Design review of a minibinder against 3-hydroxylacyl-ACP dehydratase

The target is 3-hydroxylacyl-ACP dehydratase from a Gammaproteobacteria bacterium, possibly a single domain of it. Its site consists of a stretch of strand flanked by helices and loops.

Target sequence: MKLDRNAICELIPHAGTMCLLDGVETWDENRIICTARTHYSPDNPLRSARGVPAITALEYGAQAMAVHGGLRARIQRRCISNGYLAAVHDARFHIDRLDLVQQPLIIDAVRLISSDMNQIYQIEIRATKLSIAEARLTIINLLELER

Starting binder, 94 residues: MSRTIRYTLRAKDGRVFRFEQRFGDDNTIHVVVVDPDGERVFDEDIAFPEDLDLASAFTRAFIKVLQHLADEYELSSEFDVDAIGAFEDEEDEQ

In silico complex, binder last:
């Protein structure tokens, strides 16, 4: 099932220009593929005088994980759990600047481990044939936040 | 009340940086990063919108640290980062 930007931004607590993804192309219990064009937008909040550094791809990956977690939580009729990025392993960035990539980003996130405490994903980010980044990301729950 | 997350970053060249993120009452995260010699290489308060959830704020601050280390301290494109712990910090008195 595809989702547009508005649906994504409702699933994750990011508003305005900080909602970086513009679509979900497909997803299932163990994988989500998202798209983004915000990396070359002048309004990208991660932009500095040096452009949008490739290391910011981790934020794109983290948002894909969050969207996938939100979608899975809805199916399981669970509350959405907030988590923080607790580990980055095997990170590799094959370019210096995302903003120089004039093609949409594809964020491919595969869930490797899921428990009450931990979510571990393999993230791969590419544009057309260009491999941009990969990393294994771990999200750990910040104890349930009451509102 | 505040919450603190502490990390160890291991660069491929063997440098070990330690950093701490402390969430305060005013939608800020205080971030301190030290190099192996104990020198502070990052020490900032980062403000976030009130409607950004705490986990997202910690993630954003984490990425700012990585950007800084990449830009100013020649962090390579290969590294590992691990949280050492996450605490509900009641102001450490011990």
């Amino acid at each position: 099932m595809k989702l547009d930007r508005n649906a994504i931004c409702e699933l994750i607590p990011h508003a305005g220009t900080m909602c970086l993804l513009d679509g979900v192309e497909t997803w299932d219990e163990n994988r989500i593929i998202c798209t983004a064009r915000t990396h070359y937008s002048p309004d990208n909040p991660l932009r500095s005088a040096r452009g949008v550094p490739a290391i910011t791809a981790l934020e794109y990956g983290a948002q894909a994980m969050a969207v996938h977690g939100g979608l899975r939580a809805r199916i399981q009729r669970r509350c959405i759990s907030n988590g923080y990025l607790a580990a980055v392993h095997d990170a590799r960035f094959h370019i210096d600047r995302l903003d120089l990539v004039q093609q949409p980003l594809i964020i491919d996130a595969v869930r490797l481990i899921s428990s009450d405490m931990n979510q571990i994903y393999q993230i791969e980010i590419r544009a057309t044939k260009l491999s941009i980044a990969e990393a294994r990301l771990t999200i750990i729950n910040l104890l349930e936040l009451e509102r | 009340m505040s919450r603190t997350i502490r990390y160890t970053l291991r660069a491929k060249d063997g440098r070990v940086f330690r950093f701490e993120q402390r969430f305060g009452d005013d939608n800020t995260i205080h971030v301190v990063v030290v190099d192996p010699d104990g020198e502070r290489v990052f020490d900032e308060d980062i403000a976030f919108p009130e409607d950004l959830d705490l986990a997202s704020a910690f993630t954003r601050a984490f990425i700012k640290v990585l950007q800084h280390l990449a830009d100013e301290y020649e962090l390579s494109s290969e590294f590992d980062v691990d949280a050492i712990g996450a605490f509900e910090d009641e102001e450490d008195e011990q």

The binder pairs a strand with target Ala86 and Val88 and lays its first helix against target Ile55, Thr56 and Leu58. All structures and outcomes here come from computation, and none from experiment. Each mutant is made from the running best and compared with it, beginning with the starting binder.

The first mutant changes arginine 60 to alanine and serine 77 to asparagine, and it ranks about the same. The binder's helix gives up most of its packing on target Met18, while its loop gains backbone hydrogen bonding with target Phe93. These effects may cancel, or both may be small.

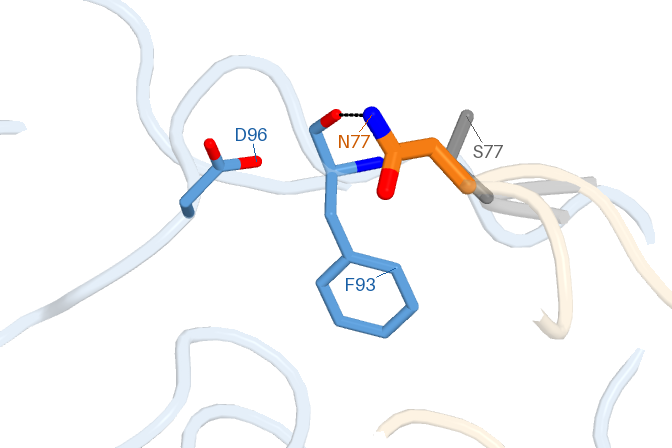
Serine 77 to asparagine near target Phe93 and Asp96, with the old side chain gray, the new one orange and target residues blue. Throughout, dashed lines are the polar contacts of just the one model drawn; the text counts only contacts that most of the models share.

Changing aspartate 71 to asparagine leaves the ranking essentially unchanged. The neutral amide loses both the salt bridge and the packing with target Arg50, which suggests that this charge pair contributes little.

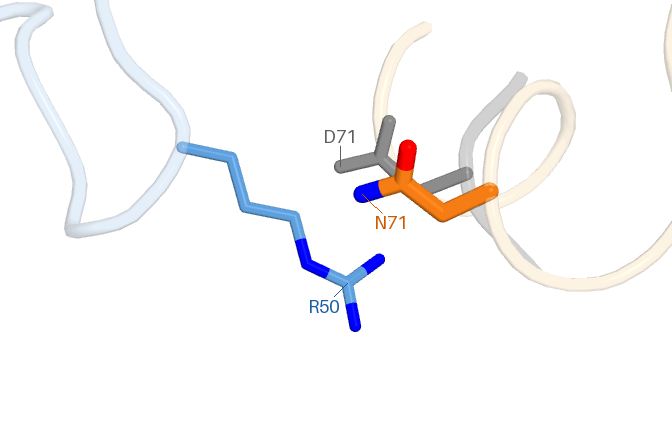
Aspartate 71 to asparagine beside target Arg50.

With leucine 52 to glutamate, the prediction comes out level. The leucine in this binder loop rests on target His14, and the glutamate finds no lasting partner, so that contact appears dispensable.

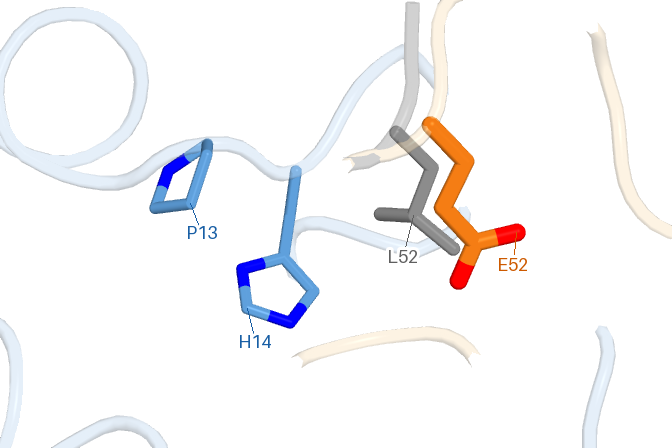
Leucine 52 to glutamate near target Pro13 and His14.

Alanine 70 to arginine makes no real difference to the rank. The long side chain reaches from the binder's helix to form a salt bridge with target Asp96, where alanine touches nothing. The cost of taking both charges out of water may offset their attraction.

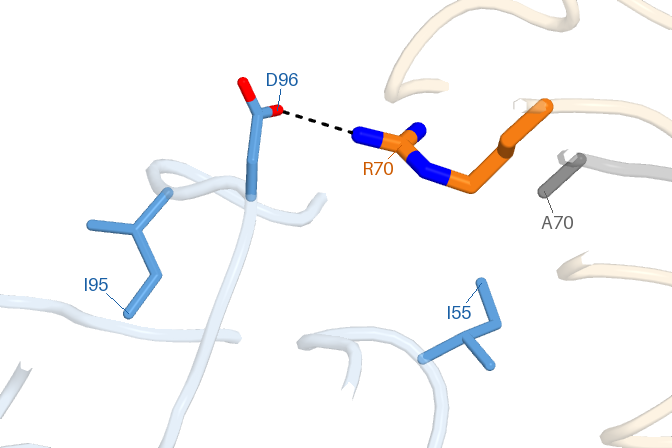
Alanine 70 to arginine with target Ile55, Ile95 and Asp96.

A mutant combining alanine 55 to serine with glutamate 78 to leucine ranks worse. Binder Ser55 hydrogen bonds to the backbone of target Gly83, but the binder's strand loses its salt bridge from position 78 to target Arg92. The binder shifts, and although its Asp80 takes over that bridge, packing on target Ile55, Leu58 and Phe93 is reduced. Either edit could be responsible.

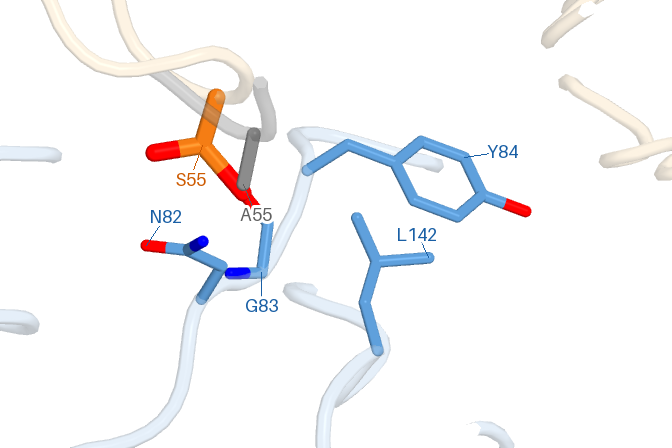
Alanine 55 to serine among target Asn82, Gly83, Tyr84 and Leu142.

Isoleucine 63 to valine, together with aspartate 80 to asparagine, holds even with the running best. The shorter valine stays on target Thr56 and trades target Leu58 for Glu59. The asparagine keeps its hydrogen bond to the backbone of target Asp90 and removes a close pairing of negative charges, with no net benefit for the mutant.

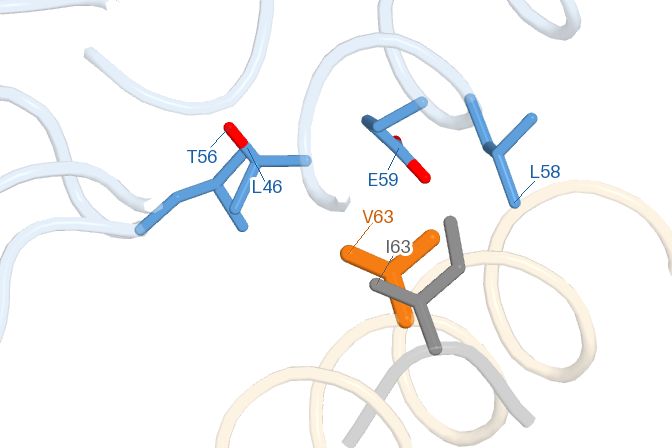
Isoleucine 63 to valine with target Leu46, Thr56, Leu58 and Glu59.

The pairing of arginine 3 to tyrosine and isoleucine 63 to alanine comes out behind in the prediction. The tyrosine reaches target Tyr84, but the alanine abandons target Thr56 and Leu58. The binder moves, and its Phe62 leaves target Leu85 and Val88. Alanine may be too small to seat the helix where valine suffices, though the edits are not separated.

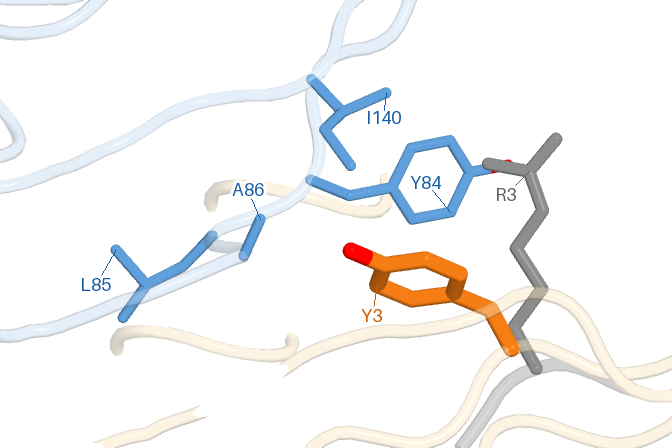
Arginine 3 to tyrosine near target Tyr84, Leu85, Ala86 and Ile140, with the old binder laid onto the new pose.

When phenylalanine 79 to glutamate is joined by alanine 86 to proline, the mutant ranks far worse and cannot be placed reliably on the target. Binder Phe79 ordinarily sits against target Ile55, Ala91 and Phe93, a nonpolar patch ill suited to a charge. Proline, replacing an alanine that touches target Tyr84, removes a backbone hydrogen-bond donor and may distort the binder's strand. Both are plausible causes.

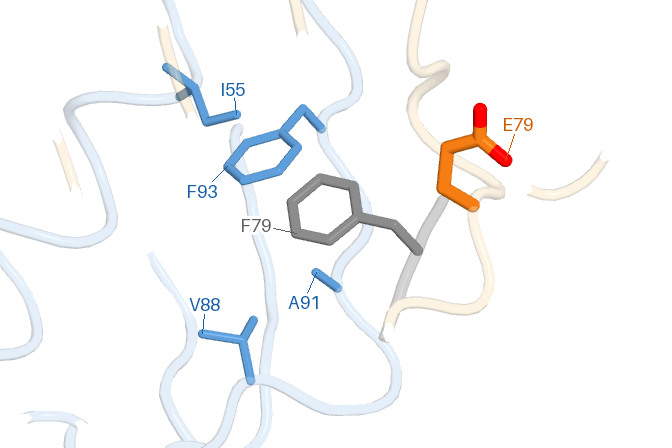
Phenylalanine 79 to glutamate with target Ile55, Val88, Ala91 and Phe93, the mutant laid onto the earlier pose.

Arginine 3 to tyrosine, now with serine 77 to valine, ranks on a par with the running best. The tyrosine makes no stable contact, and the valine only brushes target residues 91 to 93. Since tyrosine is tolerated here, the earlier setback more likely stems from binder Ala63.

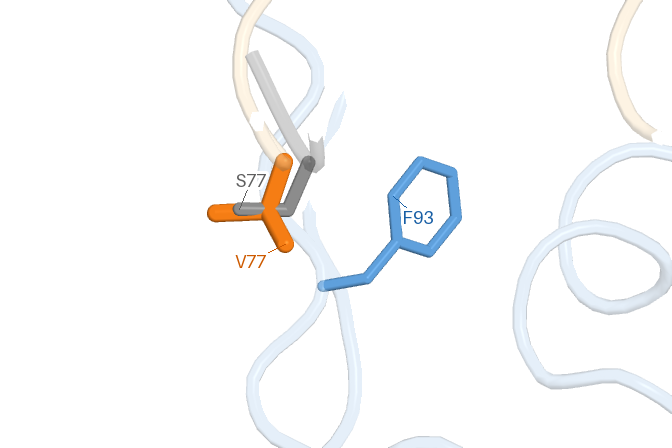
Serine 77 to valine beside target Phe93.

Alanine 55 to glycine ranks better and becomes the running best. The alanine presses on target Asn82 and Gly83, whereas glycine only grazes target Gly83 and Leu142. Removing the methyl group probably lets the binder's helix settle against a tight spot, a reading consistent with the poorer showing of the serine mutant.

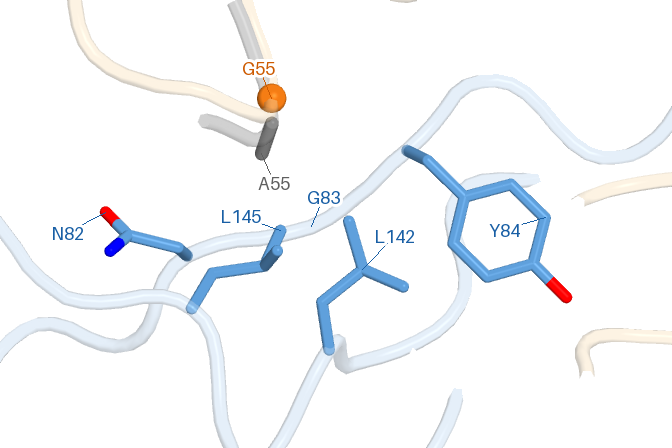
Alanine 55 to glycine with target Asn82, Gly83, Tyr84, Leu142 and Leu145.

On that background, phenylalanine 62 to methionine plus phenylalanine 79 to isoleucine comes out about even. The methionine keeps target Leu85 but loses Val88. The isoleucine still covers target Ile55 and Phe93, and its backbone bonds with target Ala91. Both binder positions seem to accept a sizeable nonpolar side chain without a ring.

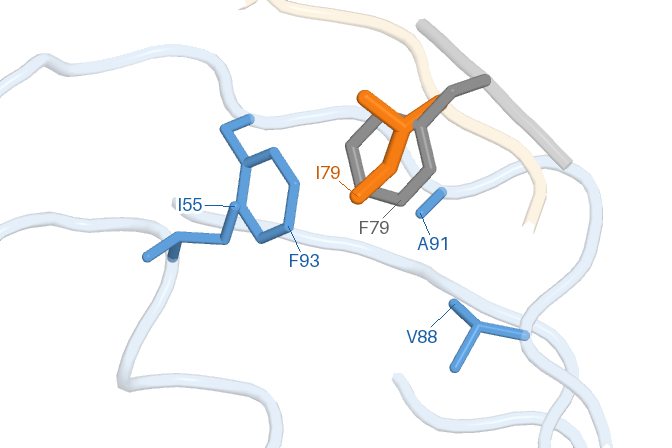
Phenylalanine 79 to isoleucine with target Ile55, Val88, Ala91 and Phe93.

Glutamate 78 to leucine with alanine 83 to arginine falls far behind in the prediction, with no dependable binding arrangement. One edit removes the charge that pairs with target Arg92. The other puts a long, positive side chain where the binder's backbone bonds to target Ala86, and may disturb the strand pairing. Their shares of the loss are unknown.

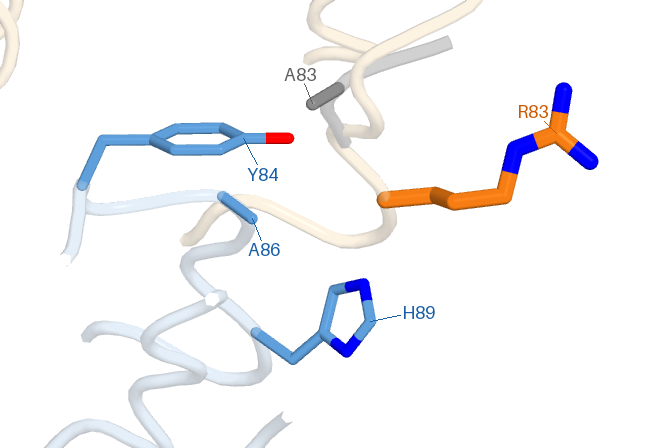
Alanine 83 to arginine near target Tyr84, Ala86 and His89, the mutant laid onto the earlier pose.

The rank hardly moves with leucine 54 to glutamine and glutamate 88 to aspartate. Packing from binder position 54 passes from target Leu145 to Leu142, and the aspartate just skims target Leu145. This edge of the site appears to tolerate polar residues.

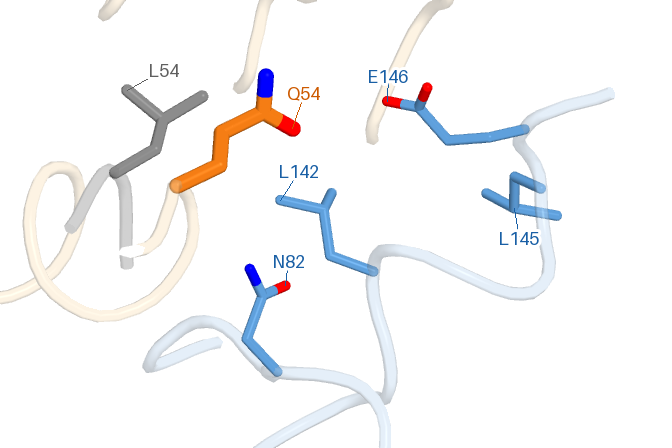
Leucine 54 to glutamine with target Asn82, Leu142, Leu145 and Glu146.

Glutamate 50 to aspartate and glutamate 78 to phenylalanine together produce a near tie. Binder position 50 stays clear of the target, and the new ring lies on target Arg92 in place of the salt bridge. That bridge is therefore unlikely to be essential, although both leucine mutants at this position lose ground.

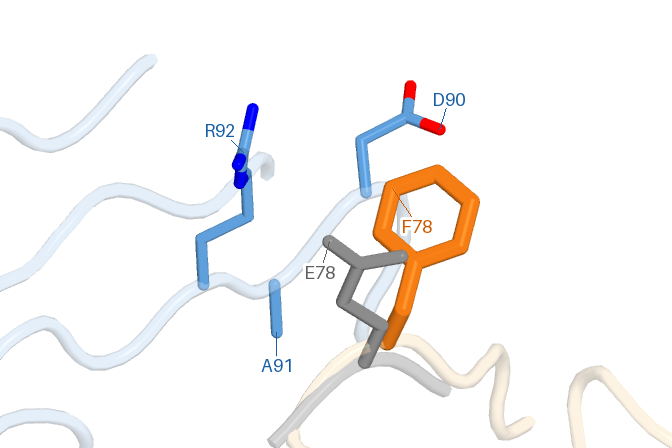
Glutamate 78 to phenylalanine beside target Asp90, Ala91 and Arg92.

For leucine 52 to alanine, the ranking again stays put. By now the leucine only glances off target His14, so shortening it gives up little, in agreement with the glutamate result.

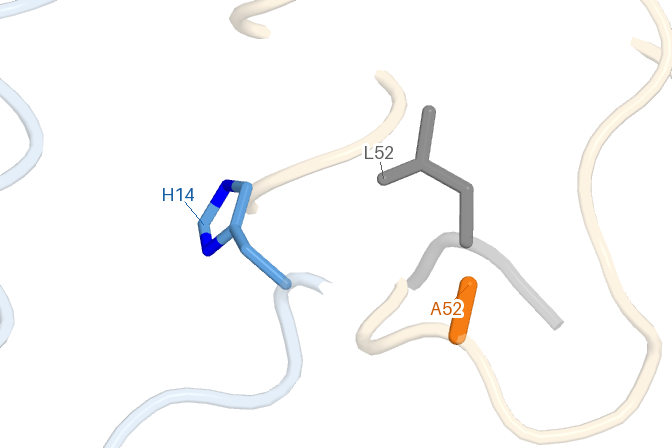
Leucine 52 to alanine near target His14.

Arginine 3 to leucine with alanine 70 to tyrosine comes out ahead in the prediction, and both edits enter the running best. Neither old side chain has a steady contact. The leucine lightly meets target Leu142 and Leu145, the tyrosine lies against target Pro53, and binder Gln67 regains its packing on target Thr56. Aromatic rings sit well on proline, so added nonpolar contact is a likely reason, but neither edit is tested alone.

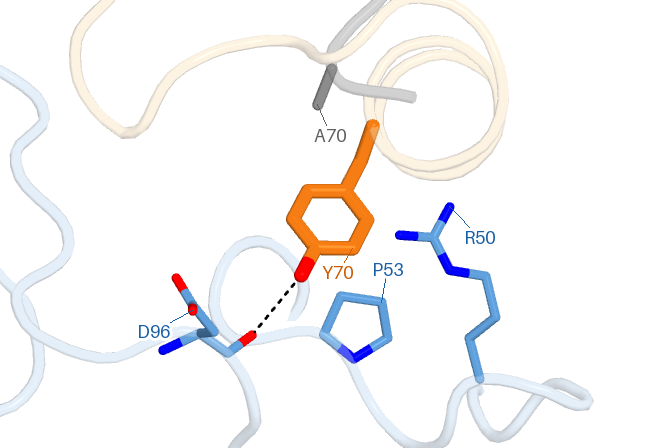
Alanine 70 to tyrosine with target Arg50, Pro53 and Asp96.

Aspartate 71 to glutamate, combined with alanine 83 to glutamate, ranks better and is carried forward. Binder Glu71 exchanges the salt bridge with target Arg50 for a backbone hydrogen bond to that residue, and also bonds to target Ser48. Binder Glu83 keeps the strand pairing with target Ala86 while packing on and hydrogen bonding to target Tyr84. Greater reach to polar partners may explain the gain, which belongs to the pair.

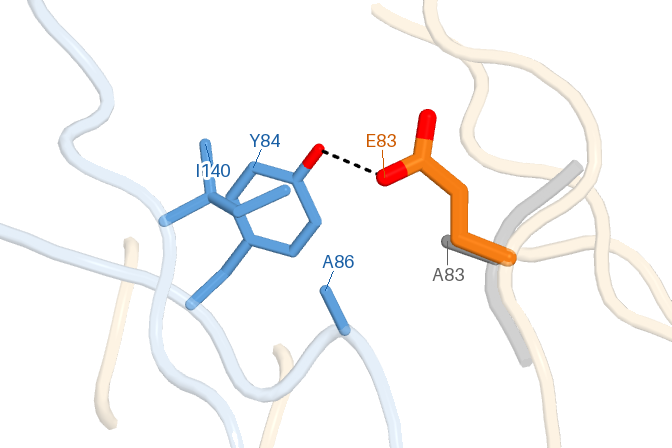
Alanine 83 to glutamate with target Tyr84, Ala86 and Ile140.

This mutant is the best overall, ranking far better than the start with a confidently predicted interface. Its changed residues are Leu3, Gly55, Tyr70, Glu71 and Glu83.

Final binder: MSLTIRYTLRAKDGRVFRFEQRFGDDNTIHVVVVDPDGERVFDEDIAFPEDLDLGSAFTRAFIKVLQHLYEEYELSSEFDVDEIGAFEDEEDEQ

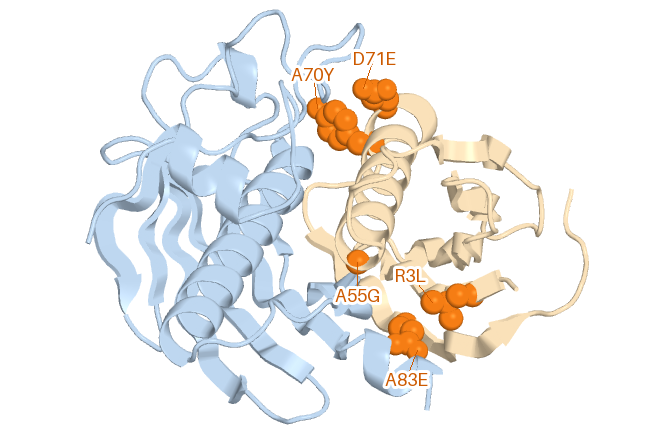
The final complex, with the target pale blue, the binder pale orange and side chains that differ from the start as orange spheres.

The predictions favor a binder that pairs its strand with target Ala86 and Val88, through binder positions 83 and 81, and covers the neighboring nonpolar surface. That means a large hydrophobic residue at binder 79 for target Ile55 and Phe93, another at 62 for target Leu85, and isoleucine or valine at 63 near target Leu58 and Glu59. Glycine at binder 55, facing target Asn82 and Gly83, is the only improvement traced to a single edit. Around this core, the favored pairs are leucine at 3 with tyrosine at 70, toward target Leu145 and Pro53, and glutamates at 71 and 83, toward target Ser48 and Tyr84.

Binder positions 52, 54 and 77 look permissive, and making or breaking a salt bridge does little by itself in these predictions. The binder residues to avoid, each implicated only within a double mutant, are Ser55, Ala63, Leu78, Glu79, Arg83 and Pro86.